The target was [ribosomal protein bS18]-alanine N-acetyltransferase from Propionibacteriaceae.

Target sequence: MSVPELDRARPDDLELVMELEEASFDPREQWSEGAWAEELHGHDRRVWVARSGAGEVLGVVSCRVVGDTADLHRVVVDSSVRRQGIGTALLTHALAGCRAAGARRMLLEVRADNAAALSVYRRLGFSEVDRRPGYYGRGSDAVVMRRRLEDDDD

Starting minibinder sequence: NHEKYKKKLQEQIEIFKKIIEKLKKIKEKKDTEEVNDILASAEGAYNRRKEAYDKYKDDPKIFKKKFKKLDRSYNFLKFVFTEAIEEFLAQ

Computed backbone of the complex, before any changes:
């Protein structure tokens, strides 16, 4: 497999991102095409894709930057290329891109029982700053994590 | 039916072809990163539709499935590319 290329998403990537979304999540967890279109067209959004050499979208990351705060909205990686560092590469790229856009911190929300994702975010410099009981339903809490981007300045 | 879907996809292909032609004329006068990014995106939308048409025009079940997914995003893409062209010409 060729080394994936990381690019700023373009409007027509909507079609490929929706294919990735539909292959990655159960229907009730899927973002709608309208939701992804808003991410791709919104001027306060930063969306990057990882592409194969054949032009397929292997992963996508979307962030919103308002003022000095970035919010990580969604990260999706094709199951066929998991554990090849693509998710980490996308997240690292997003951290740098949001910093360049003026963000001084990034926030995210993740299921408290998602030990794998929590481990990845901690290795990337995120730390827990809040919990939201029942955010995902009864007995399903969210953890709010934050990474300061100021540490990357120099 | 299949002939209706083929005609509709051909119409979409022609619209994106015209958008690409306009963007290429803009590029001749303003060769900027922004223009090039929108042009590449319009070419992507065109190419995916052209490929679906050429590859599946003789397979009605697959063609309908591919067309439905492409049609879902058509109005959004047409809007975004047209808006970008208007902005480029106003500059």
């Amino acid at each position: 497999m060729s080394v994936p290329e990381l690019d700023r998403a373009r409007p027509d990537d909507l079609e490929l991102v929706m294919e990735l979304e539909e292959a990655s999540f159960d229907p009730r967890e899927q973002w709608s095409e309208g939701a992804w279109a808003e991410e791709l067209h919104g001027h306060d959004r930063r969306v990057w894709v990882a592409r194969s050499g054949a032009g397929e979208v292997l992963g996508v990351v979307s962030c919103r930057v308002v003022g000095d705060t970035a919010d990580l909205h969604r990260v999706v990686v094709d199951s066929s290329v998991r554990r090849q560092g693509i998710g980490t590469a996308l997240l690292t790229h997003a951290l740098a891109g949001c910093r360049a856009a003026g963000a001084r911190r990034m926030l995210l929300e993740v299921r408290a029982d998602n030990a794998a994702a929590l481990s990845v975010y901690r290795r990337l410099g995120f730390s827990e700053v809040d919990r939201r009981p029942g955010y995902y339903g009864r007995g399903s809490d969210a953890v709010v994590m934050r990474r300061r981007l100021e540490d990357d300045d120099d | 039916n299949h002939e209706k879907y083929k005609k509709k996809l051909q119409e979409q292909i022609e619209i994106f072809k015209k958008i690409i032609e306009k963007l290429k004329k803009i590029k001749e006068k303003k060769d900027t990163e922004e223009v090039n990014d929108i042009l590449a995106s319009a070419e992507g939308a065109y190419n995916r539709r052209k490929e679906a048409y050429d590859k599946y025009k003789d397979d009605p079940k697959i063609f309908k499935k591919k067309f439905k997914k492409l049609d879902r995003s058509y109005n959004f893409l047409k809007f975004v590319f047209t808006e970008a062209i208007e902005e480029f010409l106003a500059q």

Every structure and every effect on binding described here was predicted by computation, and none was measured.

## Mutant 1: Ser41Ile

Ser41Ile, in the binder's second helix, was strongly disfavored by the calculation. In the parent, initially the starting design, Ser41 lay against target Arg10 and hydrogen bonded to the side chain and backbone of target Asp12. The mutant had no reliable pose. Isoleucine is bulkier and lacks a hydroxyl, so crowding and lost hydrogen bonding were both plausible causes.

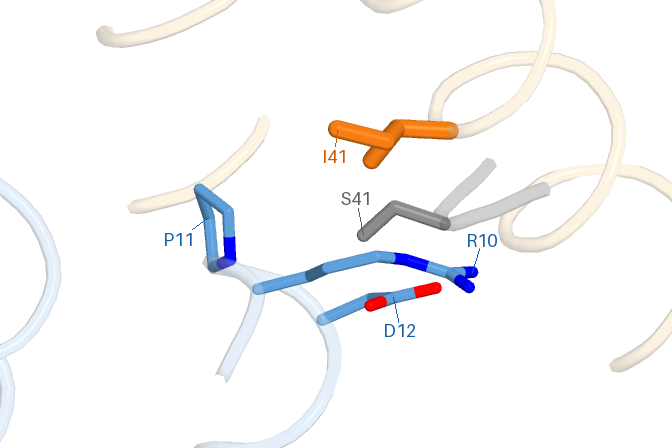
Ser41Ile, with the old side chain in gray, the new one in orange, and target Arg10, Pro11 and Asp12 in blue. Only one of the repeated predictions is pictured each time, with dashes for its possible hydrogen bonds; the description keeps to bonds found in a majority of the models.

## Mutant 2: Lys64Ala

The calculation favored Lys64Ala, in the binder's third helix. Neither side chain made a persistent contact with the target, so the contacts did not explain the gain. Alanine suits helices well and may have steadied the binder itself. This mutant became the parent.

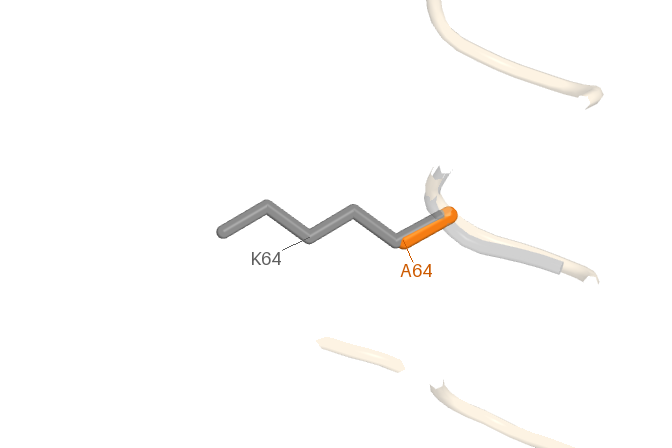
Lys64Ala, with no target residue near enough to be drawn.

## Mutant 3: Val80Leu

Val80Leu, also in the third helix, was heavily disfavored. Val80 had nestled against target Pro11 and His41, whereas the leucine mutant could not be placed with confidence. Leucine is also hydrophobic but reaches farther and branches differently, which suggested a site sensitive to shape.

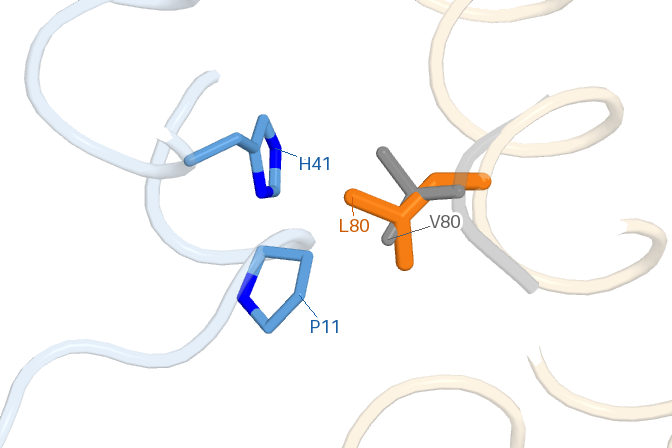
Val80Leu beside target Pro11 and His41.

## Mutant 4: Ser41Asn

With Ser41Asn, the calculation turned sharply against the design. No dependable complex emerged to replace the one in which serine bonded to target Asp12. Asparagine can donate hydrogen bonds, so polarity alone was evidently insufficient. Like isoleucine, it may have been too large.

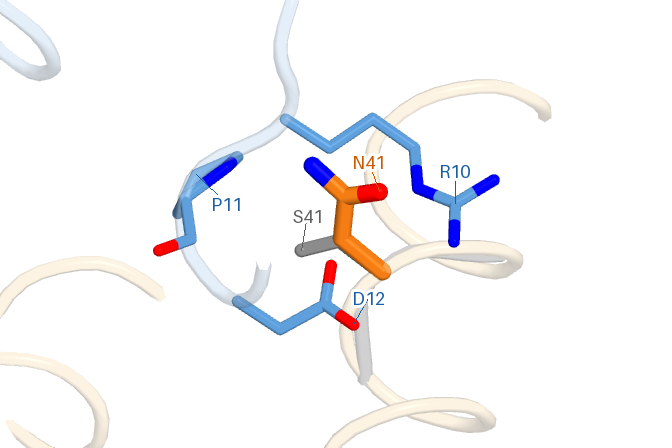
Ser41Asn laid onto the parent's pose, near target Arg10, Pro11 and Asp12.

## Mutant 5: Asn1Met, Ile38Met and Phe76Trp

Together, Asn1Met, Ile38Met and Phe76Trp were favored by the calculation. The binder's first residue had no lasting target contact before or after. In the second helix, Met38 reached target Pro11, where isoleucine had made no stable contact. In the third, Trp76 covered the same target residues as phenylalanine: Pro11, Leu14, Ala37 and His41. Binder Leu77 also gained packing against target Glu15.

The broader indole ring and the flexible methionine may have fitted this largely nonpolar surface more fully, but no substitution could be credited alone. All three were carried into the new parent.

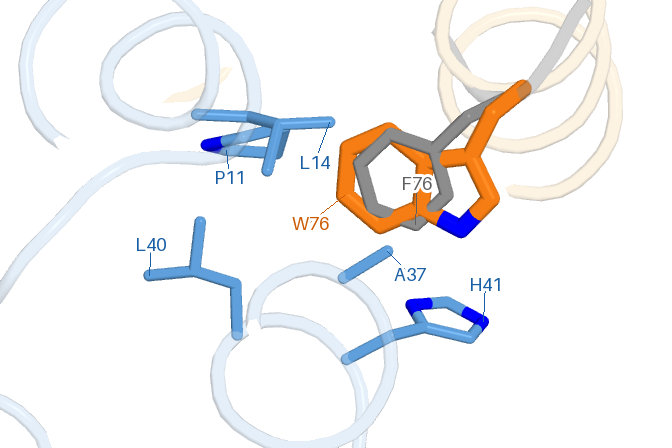
Phe76Trp among target Pro11, Leu14, Ala37, Leu40 and His41.

## Mutant 6: Ser73Ala

The calculation was essentially indifferent to Ser73Ala, in the third helix. Serine had both hydrogen bonded to and rested against target Glu15, and alanine kept only the packing. The bond therefore appeared dispensable, perhaps because binder Arg48 and Arg49 also engaged that glutamate. The parent kept Ser73.

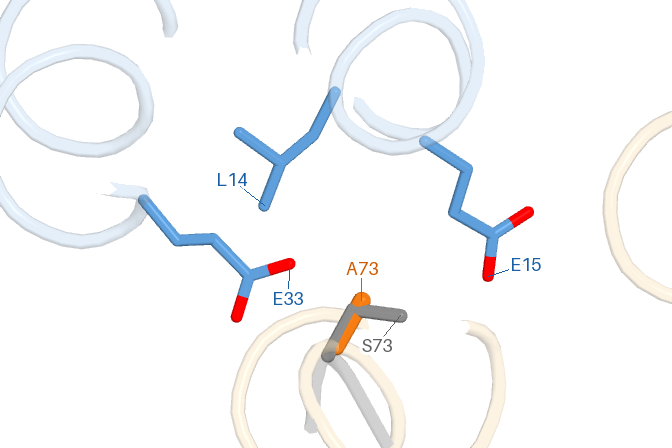
Ser73Ala with target Leu14, Glu15 and Glu33.

## Mutant 7: Arg49Ser, Phe79Tyr and Phe81Val

The combination of Arg49Ser, Phe79Tyr and Phe81Val was strongly disfavored. In the parent, Arg49 on the second helix formed a salt bridge with target Glu15, while Phe79 and Phe81 on the third only grazed target His41 and Pro11, respectively. The mutant's placement was uncertain. Losing the salt bridge was one possible cause, but the aromatic substitutions could also have disturbed the binder's own packing.

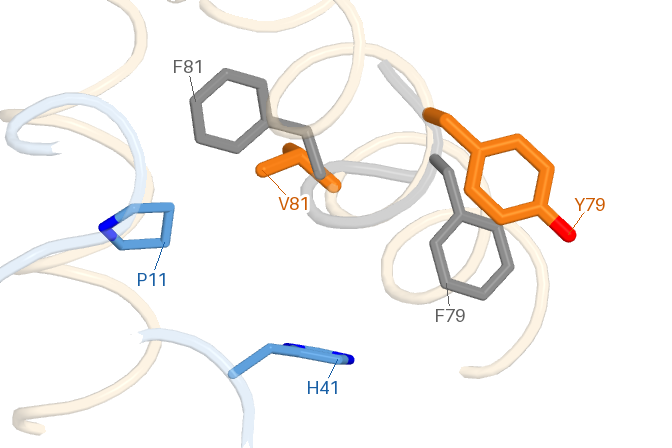
Phe79Tyr and Phe81Val laid onto the parent's pose, with target Pro11 and His41.

## Mutant 8: Ala45Asn, Arg72Glu and Ser73Arg

A mutant carrying Ala45Asn, Arg72Glu and Ser73Arg was disfavored by a wide margin. Ala45, in the second helix, had lightly brushed target Asp12. In the third, Arg72 had formed salt bridges with target Glu22 and Glu33, next to Ser73 and its bond to target Glu15. No credible pose remained. Glutamate at position 72 may have been repelled by the acidic surface, and the larger residues at 45 and 73 may have crowded it, but these effects could not be separated.

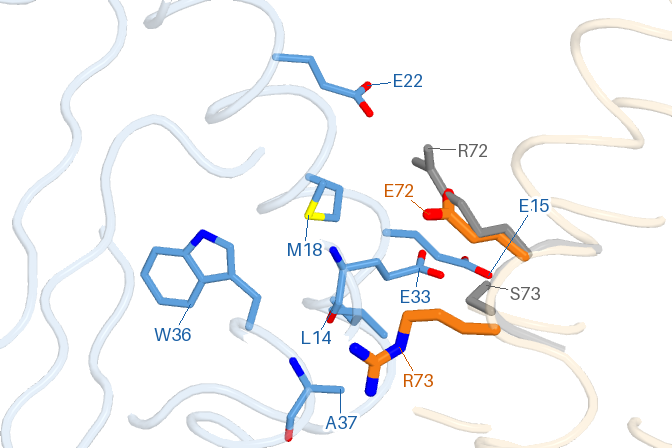
Ser73Arg and Arg72Glu laid onto the parent's pose, near target residues including Glu15, Met18, Glu22 and Glu33.

## Mutant 9: Arg72Asn

On its own, Arg72Asn was heavily disfavored by the calculation. Arginine had lain along target Glu33 and paired with it and with Glu22, while the asparagine mutant gave no trustworthy complex. Asparagine is shorter, neutral and a relatively poor helix former, but this result could not show which property, if any, was responsible.

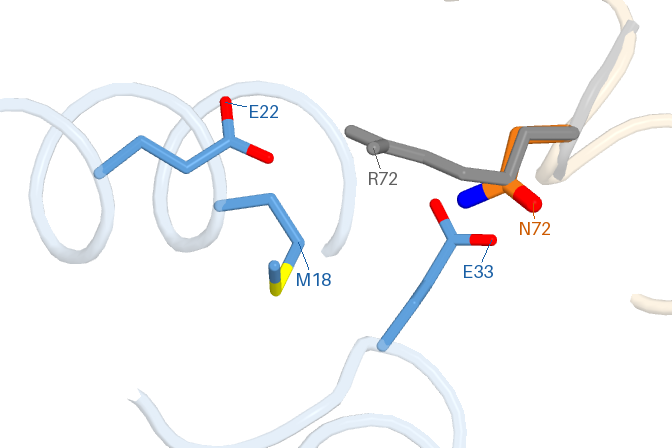
Arg72Asn laid onto the parent's pose, facing target Met18, Glu22 and Glu33.

## Mutant 10: Arg72His

The calculation strongly disfavored Arg72His. Histidine still packed against target Glu33 and formed a hydrogen bond with it, but the salt bridges to Glu22 and Glu33 disappeared. Binder Leu77 also lost its contact with target Glu15. That second change hinted that the rigid ring had shifted how the helix sat on the target.

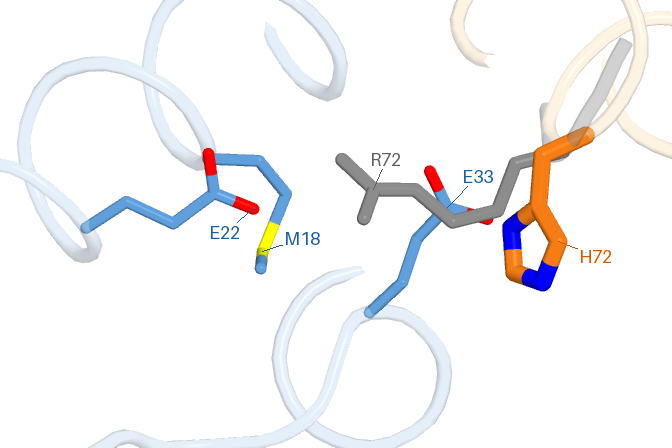
Arg72His opposite target Met18, Glu22 and Glu33.

## Mutant 11: Phe79Lys

Phe79Lys was favored by the calculation. Phenylalanine had only skimmed target His41, and lysine made no consistent target contact. Binder Glu83 even lost its hydrogen bond to that histidine, so the contacts offered no explanation. Lysine may have suited a solvent-facing position better, or complemented the target's overall negative charge from a distance. This mutant became the parent.

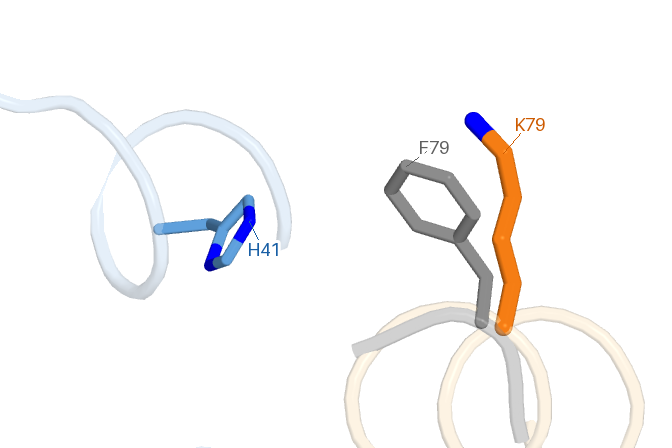
Phe79Lys near target His41.

## Mutant 12: Asp37His, Ser41Lys and Arg72Met

Introduced together, Asp37His, Ser41Lys and Arg72Met were sharply disfavored. Binder Asp37, in the second helix, had been in marginal contact with target Arg10, while Ser41 and Arg72 had engaged the target's acidic side chains. The mutant could not be positioned reliably. Lysine might seem a good partner for target Asp12, but its bulk made it suspect given the earlier results at position 41. The other substitutions could also have contributed.

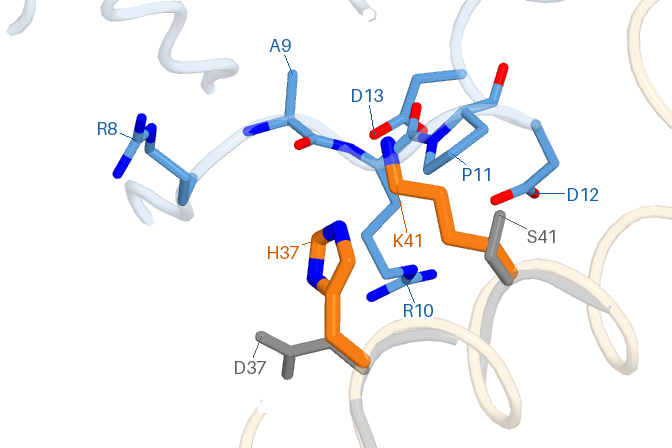
Ser41Lys and Asp37His laid onto the parent's pose, along target Arg8 through Asp13.

## Mutant 13: Arg48Lys, Arg49Tyr and Arg72Val

Arg48Lys, Arg49Tyr and Arg72Val, as a set, were greatly disfavored by the calculation. From the second helix, Arg48 had formed salt bridges with target Asp12 and Glu15, hydrogen bonded to the Asp12 backbone and leaned on Leu16. Arg49 had paired with target Glu15, and Arg72 with Glu22 and Glu33. The mutant had no convincing pose.

Lysine keeps the charge but lacks arginine's broad array of hydrogen bond donors, and tyrosine and valine are uncharged. Weaker pairing with the acidic surface was a reasonable inference, although no single substitution could be blamed.

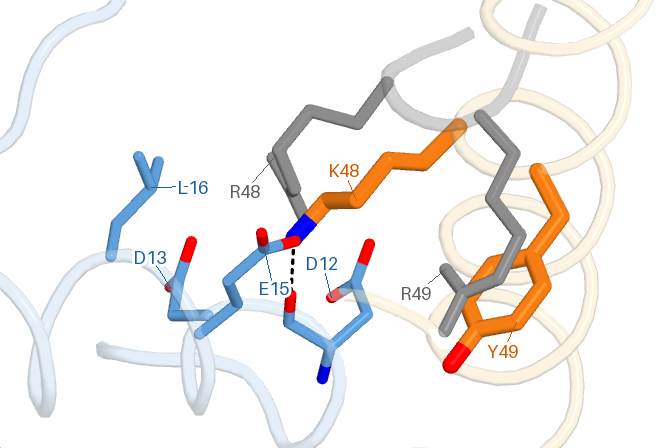
Arg48Lys and Arg49Tyr with target Asp12, Asp13, Glu15 and Leu16.

## Mutant 14: Arg72Ser

Arg72Ser was neither favored nor disfavored to any clear degree. Serine gave up arginine's salt bridges and packing, making only a hydrogen bond to target Glu33. Positive charge was thus not essential here, and its loss could not by itself account for the asparagine and histidine results. Serine may have fitted where those side chains sat awkwardly, although this parent also differed in carrying Lys79. Arg72 was retained.

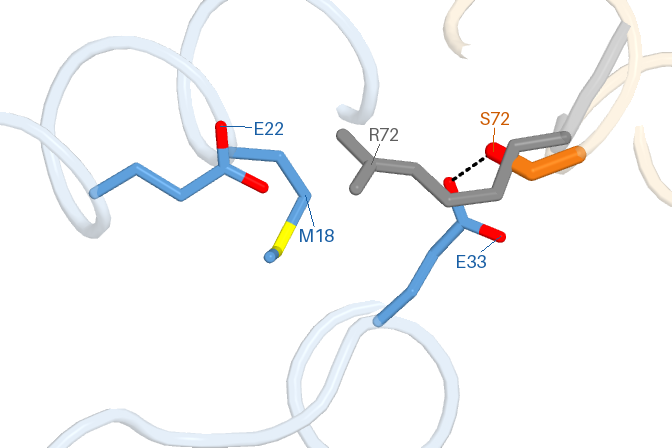
Arg72Ser facing target Met18, Glu22 and Glu33.

## Mutant 15: Ser41Trp

The calculation came down heavily against Ser41Trp. Serine's close approach to target Arg10 and Asp12 gave way to a complex with no well-defined pose. As with every other replacement tried here, the new side chain was larger, consistent with a tight site suited to a small hydroxyl group.

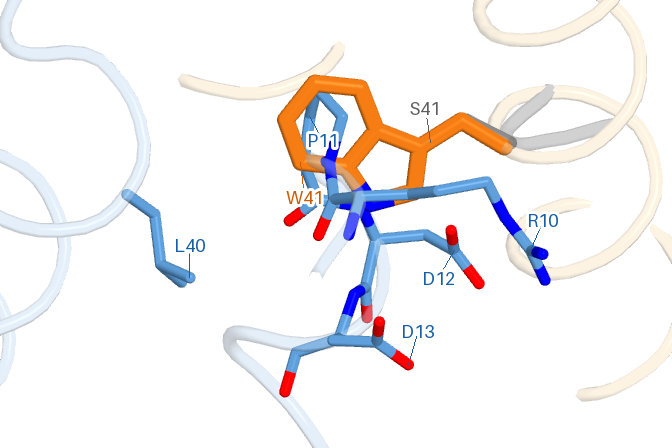
Ser41Trp laid onto the parent's pose, with target Arg10, Pro11, Asp12, Asp13 and Leu40.

## The resulting design

The best design was mutant 11, which carried Asn1Met, Ile38Met, Lys64Ala, Phe76Trp and Phe79Lys. The calculation strongly favored it over the starting design, and its interface was predicted with confidence.

Final sequence: MHEKYKKKLQEQIEIFKKIIEKLKKIKEKKDTEEVNDMLASAEGAYNRRKEAYDKYKDDPKIFAKKFKKLDRSYNWLKKVFTEAIEEFLAQ

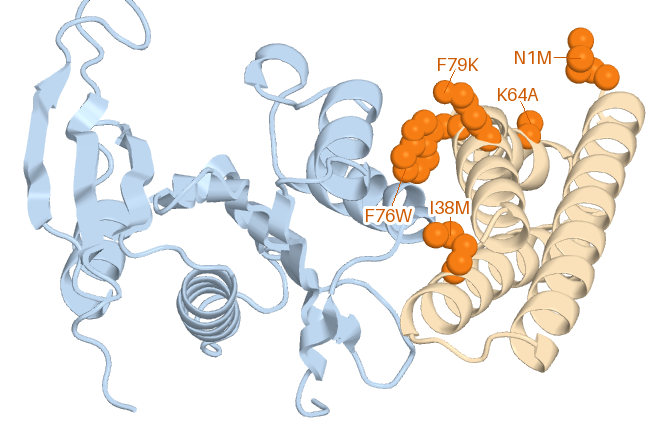
The whole final complex, with the target in pale blue, the binder in pale orange and the side chains that differ from the start as orange spheres.

The predictions favored a binder that covered a nonpolar patch and met the acidic residues beside it with polar side chains. On the second helix, Ala40 and Ser41 sat against target Arg10, with the small serine bonding to target Asp12, while Arg48 and Arg49 paired with the acidic stretch containing Asp12 and Glu15. These arginines appeared worth keeping, although they were changed only in combinations.

On the third helix, a large aromatic residue at 76, Leu77 and a compact Val80 covered the patch formed by target Pro11, Leu14, Ala37 and His41. Serine or alanine served at binder position 73, and arginine or serine at 72, opposite target Glu22 and Glu33. Positions with little or no target contact also offered predicted gains, through alanine at 64 and lysine at 79. The clearest changes to avoid were a larger side chain at binder position 41, leucine at 80, and asparagine or histidine at 72.